The target is ADP-ribose pyrophosphatase from Eubacteriales.

Target sequence: MDNYSLSVGVIVIKDSKVLLVKHNYGSANGKYLNPGGFLKDGELPEEAAVREVFEETGVKISPVGMIAVRCRSNEWYMVFKADYVEGEPCANTEENDEAVFMDIDEALSNPLVTDTAKTLIQTVLCGKVIPAVDCRKNRWMYSVDNMTCV

Starting minibinder sequence: DDDDDDDDDDDDDEIWVPLSNINQLKSPKARRKLRRLLRRGKRRFKRNGKGRRVYRSVASLLRAFLRQ

Structure prediction before any mutation:
């Protein structure tokens, strides 16, 4: 079995608001954080981002580009900025009590929002992303040369 | 069988790489940690095929950051 995991986190922006979910279990119980989860076999990171946000919140999104990576011994967590497309947030899993668009200023000051989510929101506000490019050699590519202001 | 990692001097084996601000990785300690984590990932994915294309693309991006 593969002992190395790939996961995604997503910062979904709608106007001046950010999409957060409130966990109802574990160490994050009662706290708001960005949606995310592990990649499935054969899944691209942007595909995982779209799937996880929809599963957790019912919201459809369009990924814009990667903003950060967290590297651990056995896990890489790739974080994406995404634009809102449609849908009203509703907690769709047994893992979350809420799914909401919270005002960004409130999210950054709210003690119930995780420090990681706050940091990622601030990173998105810097406005630079690295979009994925299909290199036409059946390779999905992220390159520092493709960094884009948004 | 090559799961060994001889670079276990640091209990907090995690590094954040904000892609919008490369200057946050100017610390020699942070850069050494990222190199160590990249080597570990390369060993793990050499033996396992799952997610190899994604890993390779992200690892190449992170190595380019280390060269700047």
């Amino acid at each position: 079995m593969d002992n190395y995991s790939l996961s995604v986190g997503v910062i979904v922006i709608k106007d001046s608001k950010v999409l957060l979910v409130k966990h109802n279990y574990g160490s994050a119980n009662g706290k708001y954080l960005n949606p995310g989860g592990f990649l499935k076999d054969g899944e691209l990171p942007e595909e995982a981002a779209v799937r996880e946000v929809f599963e957790e919140t019912g919201v459809k999104i369009s990924p814009v580009g990667m903003i950060a990576v967290r590297c651990r011994s056995n896990e890489w967590y790739m974080v994406f900025k995404a634009d809102y497309v449609e849908g009203e947030p509703c907690a769709n899993t047994e893992e979350n009590d809420e799914a909401v668009f919270m005002d960004i200023d409130e999210a950054l000051s709210n003690p119930l929002v995780t420090d990681t989510a706050k940091t990622l929101i601030q990173t998105v506000l810097c406005g630079k992303v690295i979009p994925a490019v299909d290199c036409r050699k059946n390779r999905w590519m992220y390159s520092v040369d493709n960094m884009t202001c948004v | 069988d090559d799961d060994d990692d001889d670079d276990d001097d640091d209990d907090d084996d995690e590094i954040w790489v904000p892609l919008s601000n490369i200057n946050q990785l100017k610390s020699p300690k942070a850069r050494r940690k990222l190199r160590r984590l990249l080597r570990r990932g390369k060993r793990r994915f050499k033996r396992n095929g799952k997610g190899r294309r994604v890993y390779r693309s992200v690892a190449s991006l992170l190595r380019a950051f280390l060269r700047q």

None of these binders has been made or tested, so every structure and every effect on binding is a computed prediction.

We begin with D2F, which leaves predicted affinity about the same. Position 2 lies in the binder's acidic N-terminal tail, where neither aspartate nor phenylalanine makes lasting contact with the target. The new aromatic ring apparently has nothing to rest against, and we keep the starting design as the parent sequence.

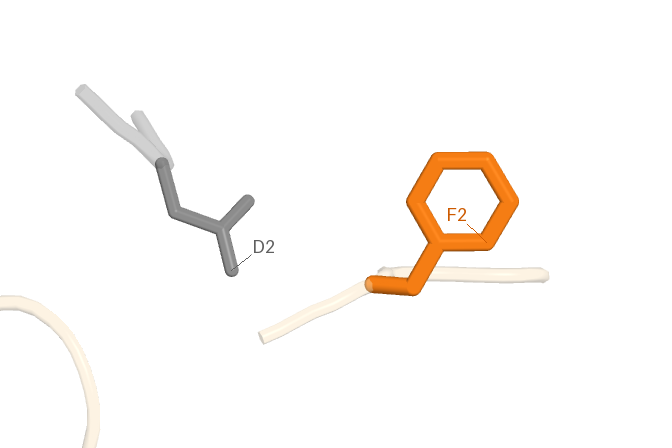
D2F, with the old binder laid onto the new pose, the old side chain gray and the new one orange; target residues, blue in these close-ups, are too distant to be drawn here. Only one of the repeated predictions is pictured each time, with dashes for its possible hydrogen bonds; only those that persist from model to model count as bonds in the text.

With V54M, predicted affinity decreases. Val54, in the binder's third helix, nestles against a hydrophobic patch formed by the target's Leu6, Leu39, Pro45 and Met78. Methionine keeps only Pro45 from that group and reaches toward Trp140 and Tyr142 instead, while the binder's Val58 also loses its contact with Met78. Both side chains are nonpolar, so the likely problem is shape: compact, branched valine seems to fit where a longer chain cannot. Valine stays.

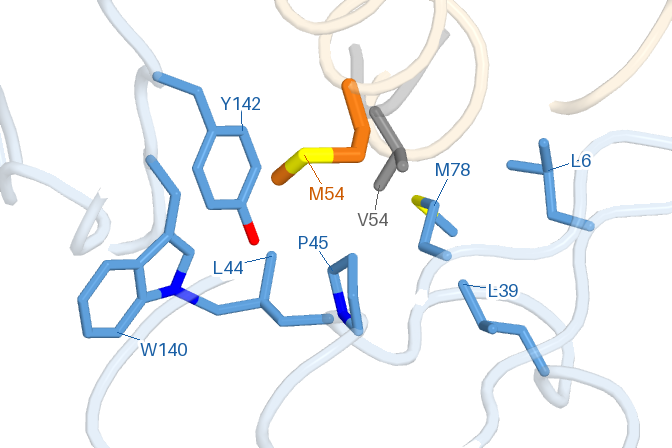
V54M among target residues Leu6, Leu39, Pro45, Met78, Trp140 and Tyr142.

The next design combines D13N, S20G and R53E, and predicted affinity is essentially unchanged. Asn13, like the aspartate before it, only brushes target residues 71 to 73. Ser20, in the loop after the binder's strand, rests against the target's Lys128, whereas glycine merely grazes Ile67, Lys128 and Met147. In the third helix, glutamate gives up Arg53's faint contact with the target's Asn138. Elsewhere, the binder's Arg44 slips off Tyr4 and its Leu62 off Val69. These small losses seem tolerable, but the design offers no advantage and is set aside.

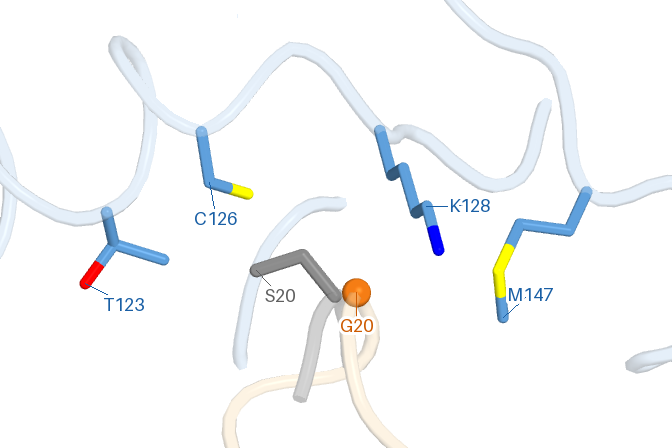
S20G beside target residues Thr123, Cys126, Lys128 and Met147.

R44I also makes little difference to predicted affinity. Arg44, in the binder's second helix, lies against the target's Tyr4, and isoleucine does the same, while the binder's Asp13 settles against Ser73. This suggests that the tyrosine is content with a stretch of hydrocarbon, with or without a positive charge at its end. The parent sequence stands.

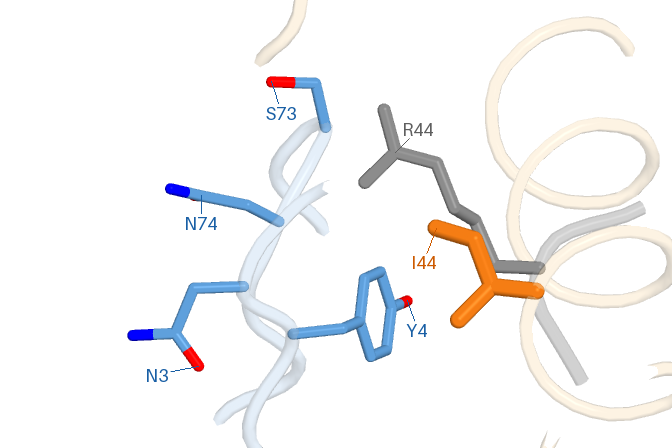
R44I near target residues Asn3, Tyr4, Ser73 and Asn74.

Now take P18N: predicted affinity increases. Position 18 belongs to the binder's strand, which pairs with a target strand through backbone hydrogen bonds, Ile15 to Cys71 and Val17 to Val69, continuing with Leu19 to Ile67. Proline and asparagine both make only glancing contact with the target's Ile67, Ala68 and Thr123, so the contacts do not explain the gain. One possibility lies in the backbone, since proline is conformationally restricted and lacks an amide hydrogen, and removing it may let the strand sit more comfortably. Asn18 becomes part of the parent sequence.

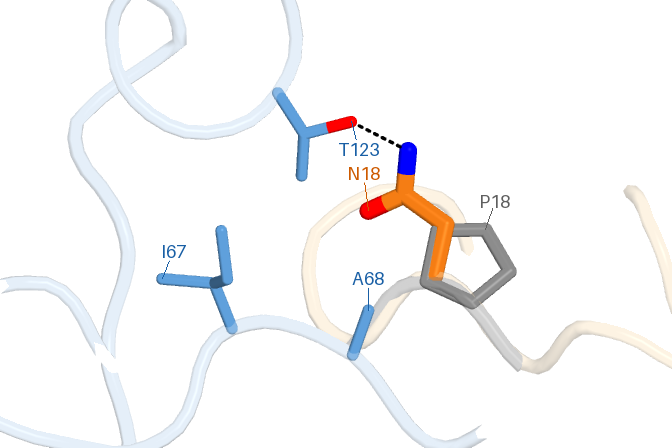
P18N alongside target residues Ile67, Ala68 and Thr123.

When we add D13N, R52A and R53F, predicted affinity holds level. Position 13 again just skims target residues 71 to 73, and position 52, in the third helix, has no stable contact as either arginine or alanine. In this parent sequence Arg53 leans on the target's Cys135; phenylalanine keeps that contact and adds Met141. An aromatic ring is a reasonable partner for those sulfur-containing side chains, yet the design as a whole gains nothing, and we do not keep it.

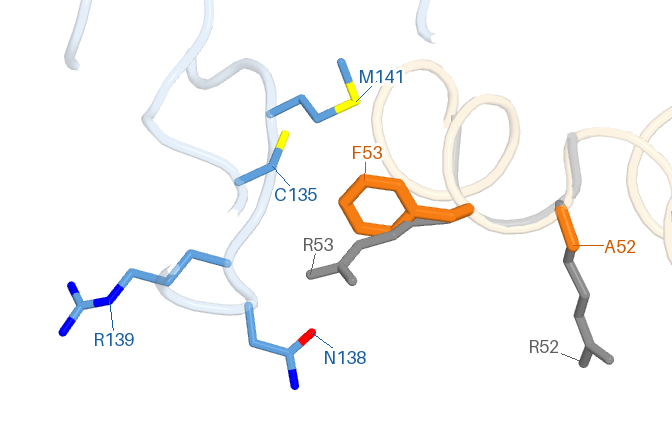
R53F and R52A near target residues Cys135, Asn138, Arg139 and Met141.

D2F returns, this time in the presence of Asn18, and predicted affinity hardly moves. Position 2 still finds no partner. Farther along the binder, Arg40 comes to rest on the target's Ser73 and Phe65 loses Val144, shifts with no obvious link to the tail. The parent sequence keeps its aspartate.

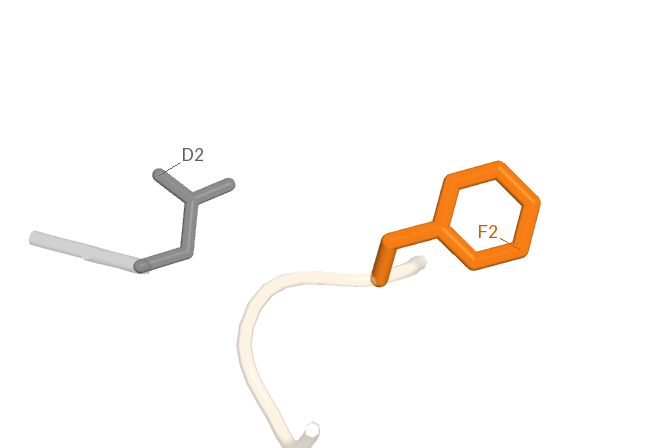
D2F, with the old binder laid onto the new pose and no target residue near enough to draw.

For S20A, we see no real change in predicted affinity. Alanine sits against the target's Lys128 just as serine does. The two differ only by a hydroxyl group, so that group appears dispensable in this setting. Serine remains.

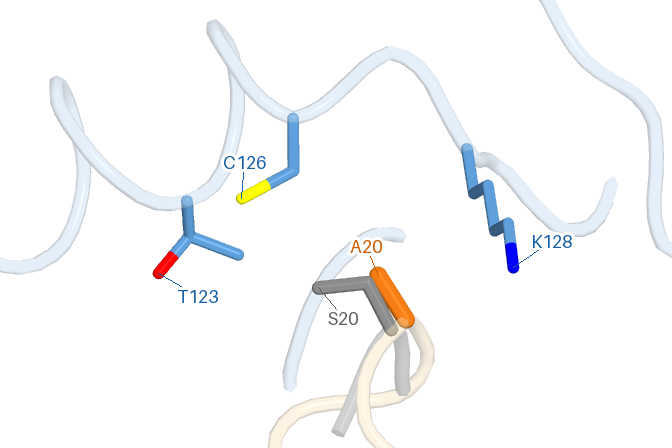
S20A beside target residues Thr123, Cys126 and Lys128.

A design carrying I15A, L19F and R53F comes out about even with the parent sequence in predicted affinity. Ala15 preserves the hydrogen bond to the target's Cys71, as we might expect for a bond made by the backbone. Leu19, just past the binder's strand, lies against the target's Met66, Ile67, Ala68 and Ile130 and bonds to the backbone of Ile67. Phenylalanine retains all of this, so that largely hydrophobic surface seems to have room for a ring. Phe53, however, gives up the Cys135 contact and only grazes Arg139. None of the three is adopted here.

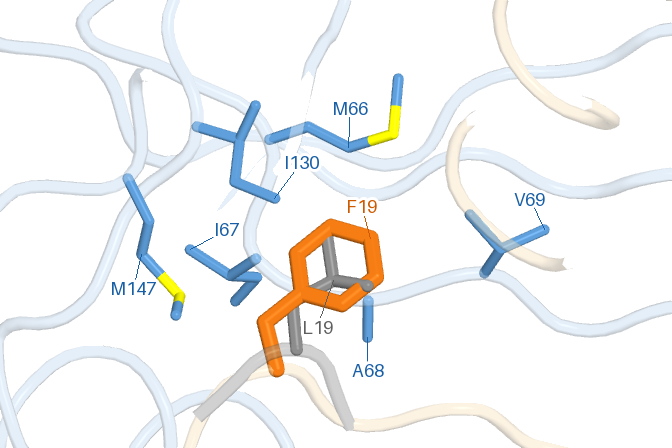
L19F against target residues Met66, Ile67, Ala68, Val69, Ile130 and Met147.

Predicted affinity is similarly steady with D1G. The binder's first residue has no persistent contact before or after, although Arg40 again settles onto the target's Ser73. Removing one charge from the end of the tail seems to matter little, and we continue with the same parent sequence.

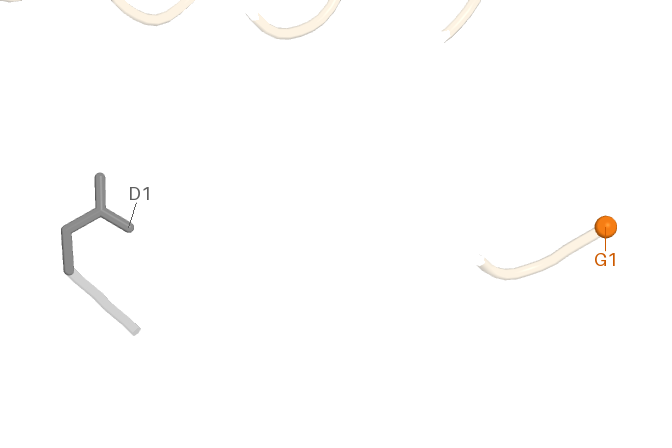
D1G, with the old binder laid onto the new pose and no target residue within drawing range.

Next come R44K, G51N and F65V, which together leave predicted affinity much as it was. In this parent sequence Arg44 only brushes the target's Tyr4, Ser73 and Asn74, while lysine lies more firmly on Tyr4. Gly51, in the loop before the third helix, scarcely reaches the target's Leu6; asparagine contacts it and hydrogen-bonds to the backbone of Gly42. The binder's Arg40 also gains packing and a hydrogen bond with Ser73. Against that, shrinking Phe65 to valine weakens the third helix's contact with the target's Val144. Gains and losses may cancel, or each may be minor. The design is not carried forward.

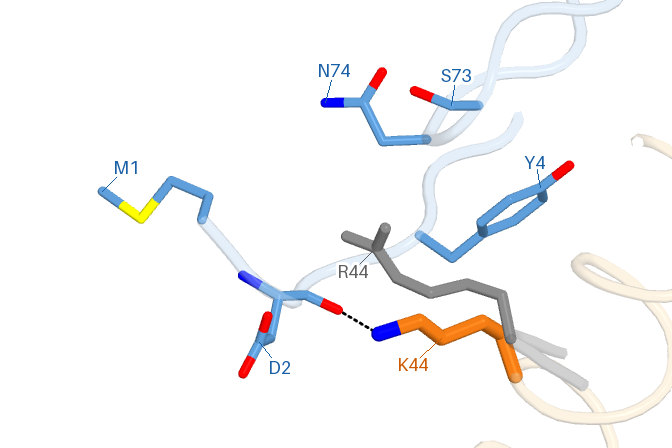
R44K near target residues Met1, Asp2, Tyr4, Ser73 and Asn74.

With E14M, L34E and N48L, predicted affinity decreases sharply. The binder can no longer be placed reliably on the target, so we can reason only from the old contacts. Glu14, just before the binder's strand, lies against the target's Arg70 and Arg72 and forms a salt bridge with Arg72, which neutral methionine cannot do. Leu34, in the second helix, touches the target's Cys71 only lightly, but a charge there might disturb the binder's own packing. Asn48 has no regular partner on the target. Losing the salt bridge is a plausible cause, though this design cannot separate the three substitutions, and all are dropped.

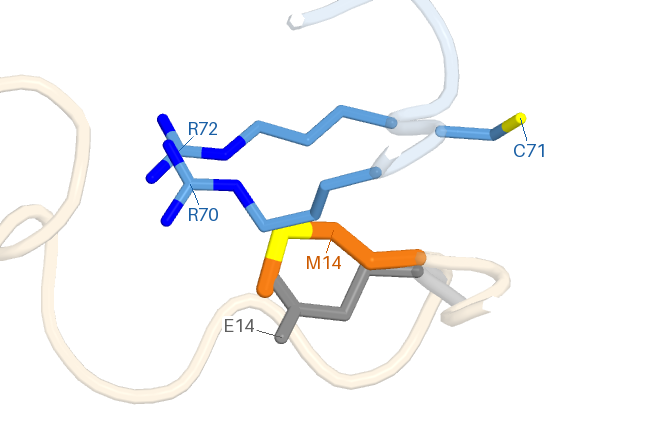
E14M with target residues Arg70, Cys71 and Arg72.

The combination of L19F, R53Y and L62E brings a large decrease in predicted affinity, again without a dependable model of the complex. We have already seen phenylalanine accommodated at position 19, and an aromatic ring tolerated in place of Arg53 and its Cys135 contact. Suspicion therefore falls on Leu62, in the third helix, which lies against the target's Val69 and Trp76. A carboxylate on that hydrophobic surface would lose water without finding a countercharge. That remains an inference, since L62E is not tested alone. The parent sequence is retained.

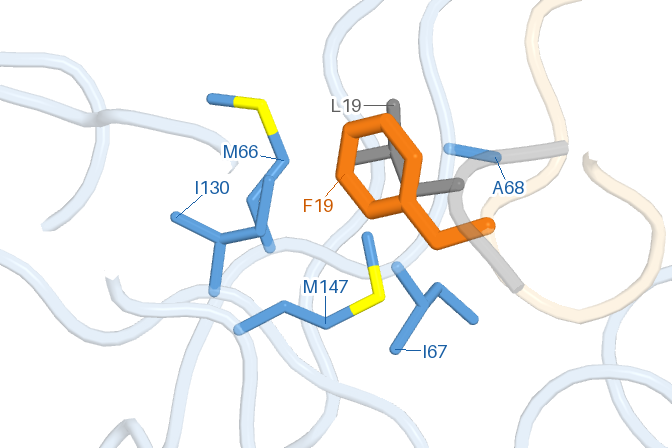
L19F with target residues Met66, Ile67, Ala68, Ile130 and Met147.

Let us turn to R44Y, N48E and V54E, for which predicted affinity decreases steeply. Tyr44 replaces arginine's light contacts with firmer ones to the target's Asn3 and Tyr4, and position 48 stays out of contact. Val54 in the parent sequence touches the target's Leu6, Pro45 and Met78, but glutamate keeps only Pro45. We cannot assign the whole loss to it, although the pattern echoes V54M: both longer side chains give up Leu6 and Met78, and glutamate also brings a charge to a nonpolar patch. We discard this design.

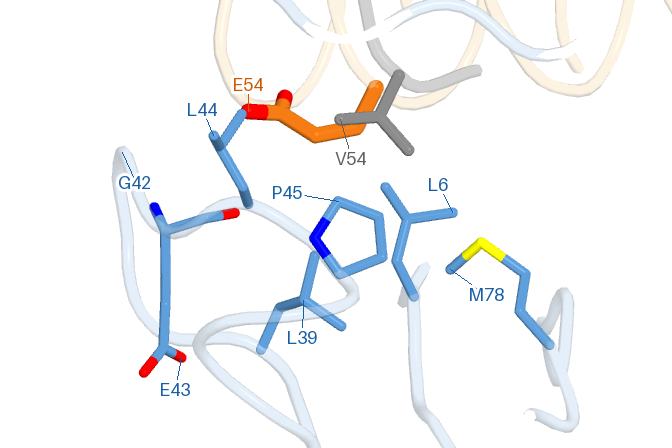
V54E among target residues Leu6, Leu39, Pro45 and Met78.

I15A on its own has no appreciable effect on predicted affinity. The backbone hydrogen bond to the target's Cys71 survives, though the binder's neighboring Trp16 loses touch with Val79. Position 15 thus appears to contribute mainly through its backbone. With nothing gained, isoleucine stays.

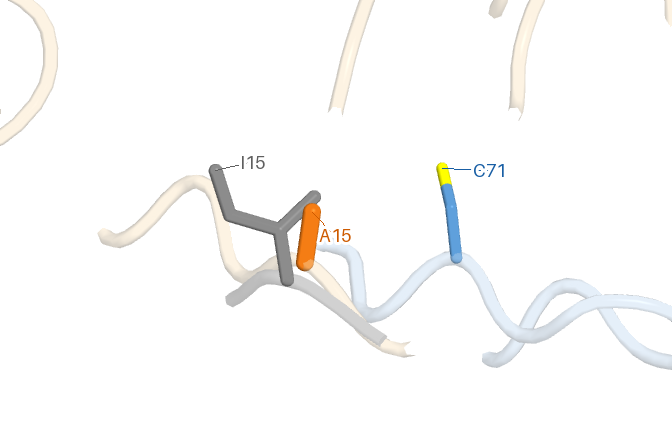
I15A opposite the target's Cys71.

Putting together D2F, L19F and R40I, we find that predicted affinity increases. Phe2 still makes no lasting contact. Phe19 keeps leucine's backbone bond to Ile67 and its packing against the target's Met66, Ile67, Ala68 and Ile130, and now reaches Val69 too. In the second helix, Ile40 sits against the target's Ser73, which Arg40 only grazes in the parent sequence, and the binder's Ser20 gains contact with Cys126. Fuller packing at positions 19 and 40 is a reasonable explanation. Still, L19F appeared in an earlier design with no net gain and R40I has no separate test, so the credit belongs to the combination. All three enter the parent sequence.

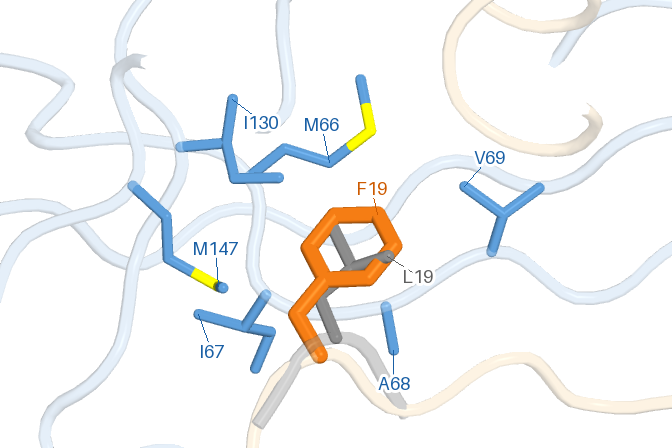
L19F against target residues Met66, Ile67, Ala68, Val69, Ile130 and Met147.

From there, F2G, R44K and N48G leave predicted affinity practically unaltered. Positions 2 and 48 have no stable target contact before or after the change to glycine, which fits the idea that Phe2 contributes little. Lys44 again rests on the target's Tyr4, where arginine only skims the target's Asp2, Ser73 and Asn74, and again the design shows no net benefit. These substitutions are left behind.

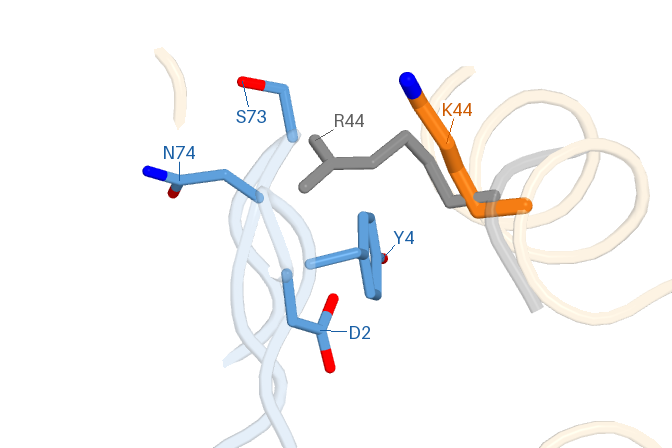
R44K near target residues Asp2, Tyr4, Ser73 and Asn74.

The best design overall therefore carries D2F, P18N, L19F and R40I. Its predicted affinity is higher than that of the starting design, and its interface is modelled with confidence. In this model Asn18 also hydrogen-bonds to the target's Thr123, a contact not seen when the substitution first appeared.

Final sequence: DFDDDDDDDDDDDEIWVNFSNINQLKSPKARRKLRRLLRIGKRRFKRNGKGRRVYRSVASLLRAFLRQ

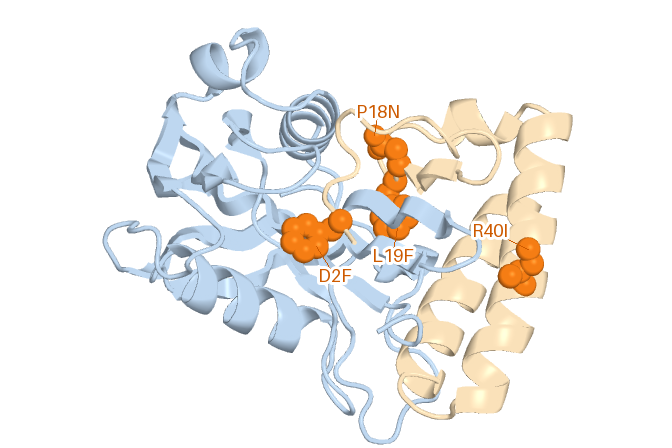
The whole final complex, with the target pale blue, the binder pale orange and the side chains that differ from the start shown as orange spheres.

So what does this target want from a binder? The predictions favor a strand that pairs with target residues 67 to 71 through the backbone of binder positions 15, 17 and 19. Along it, they favor asparagine over proline at 18 and leucine or phenylalanine at 19, with Glu14 kept opposite the target's Arg72. Trp16, never substituted, spreads its large ring across a surface that includes the target's Tyr77, Val79 and Leu120.

The helices supply a second, mostly hydrophobic surface. The binder's Leu38, Tyr55, Val58, Ala59 and Leu62 gather around the target's Trp76, while Leu61 and Phe65 cover Ile130 and Val144, and Leu37 and Ile40 meet Ser73. Most of these roles are read from the models without a separate test. Position 54 is best served, among the residues tried, by compact valine. The predictions argue against a longer side chain there and, less conclusively, against a negative charge at 54 or 62 or the combined loss of Glu14 and Leu34. The tip of the tail and positions 13, 20, 44, 52 and 53 look permissive, and the predictions give little reason to chase extra contacts there.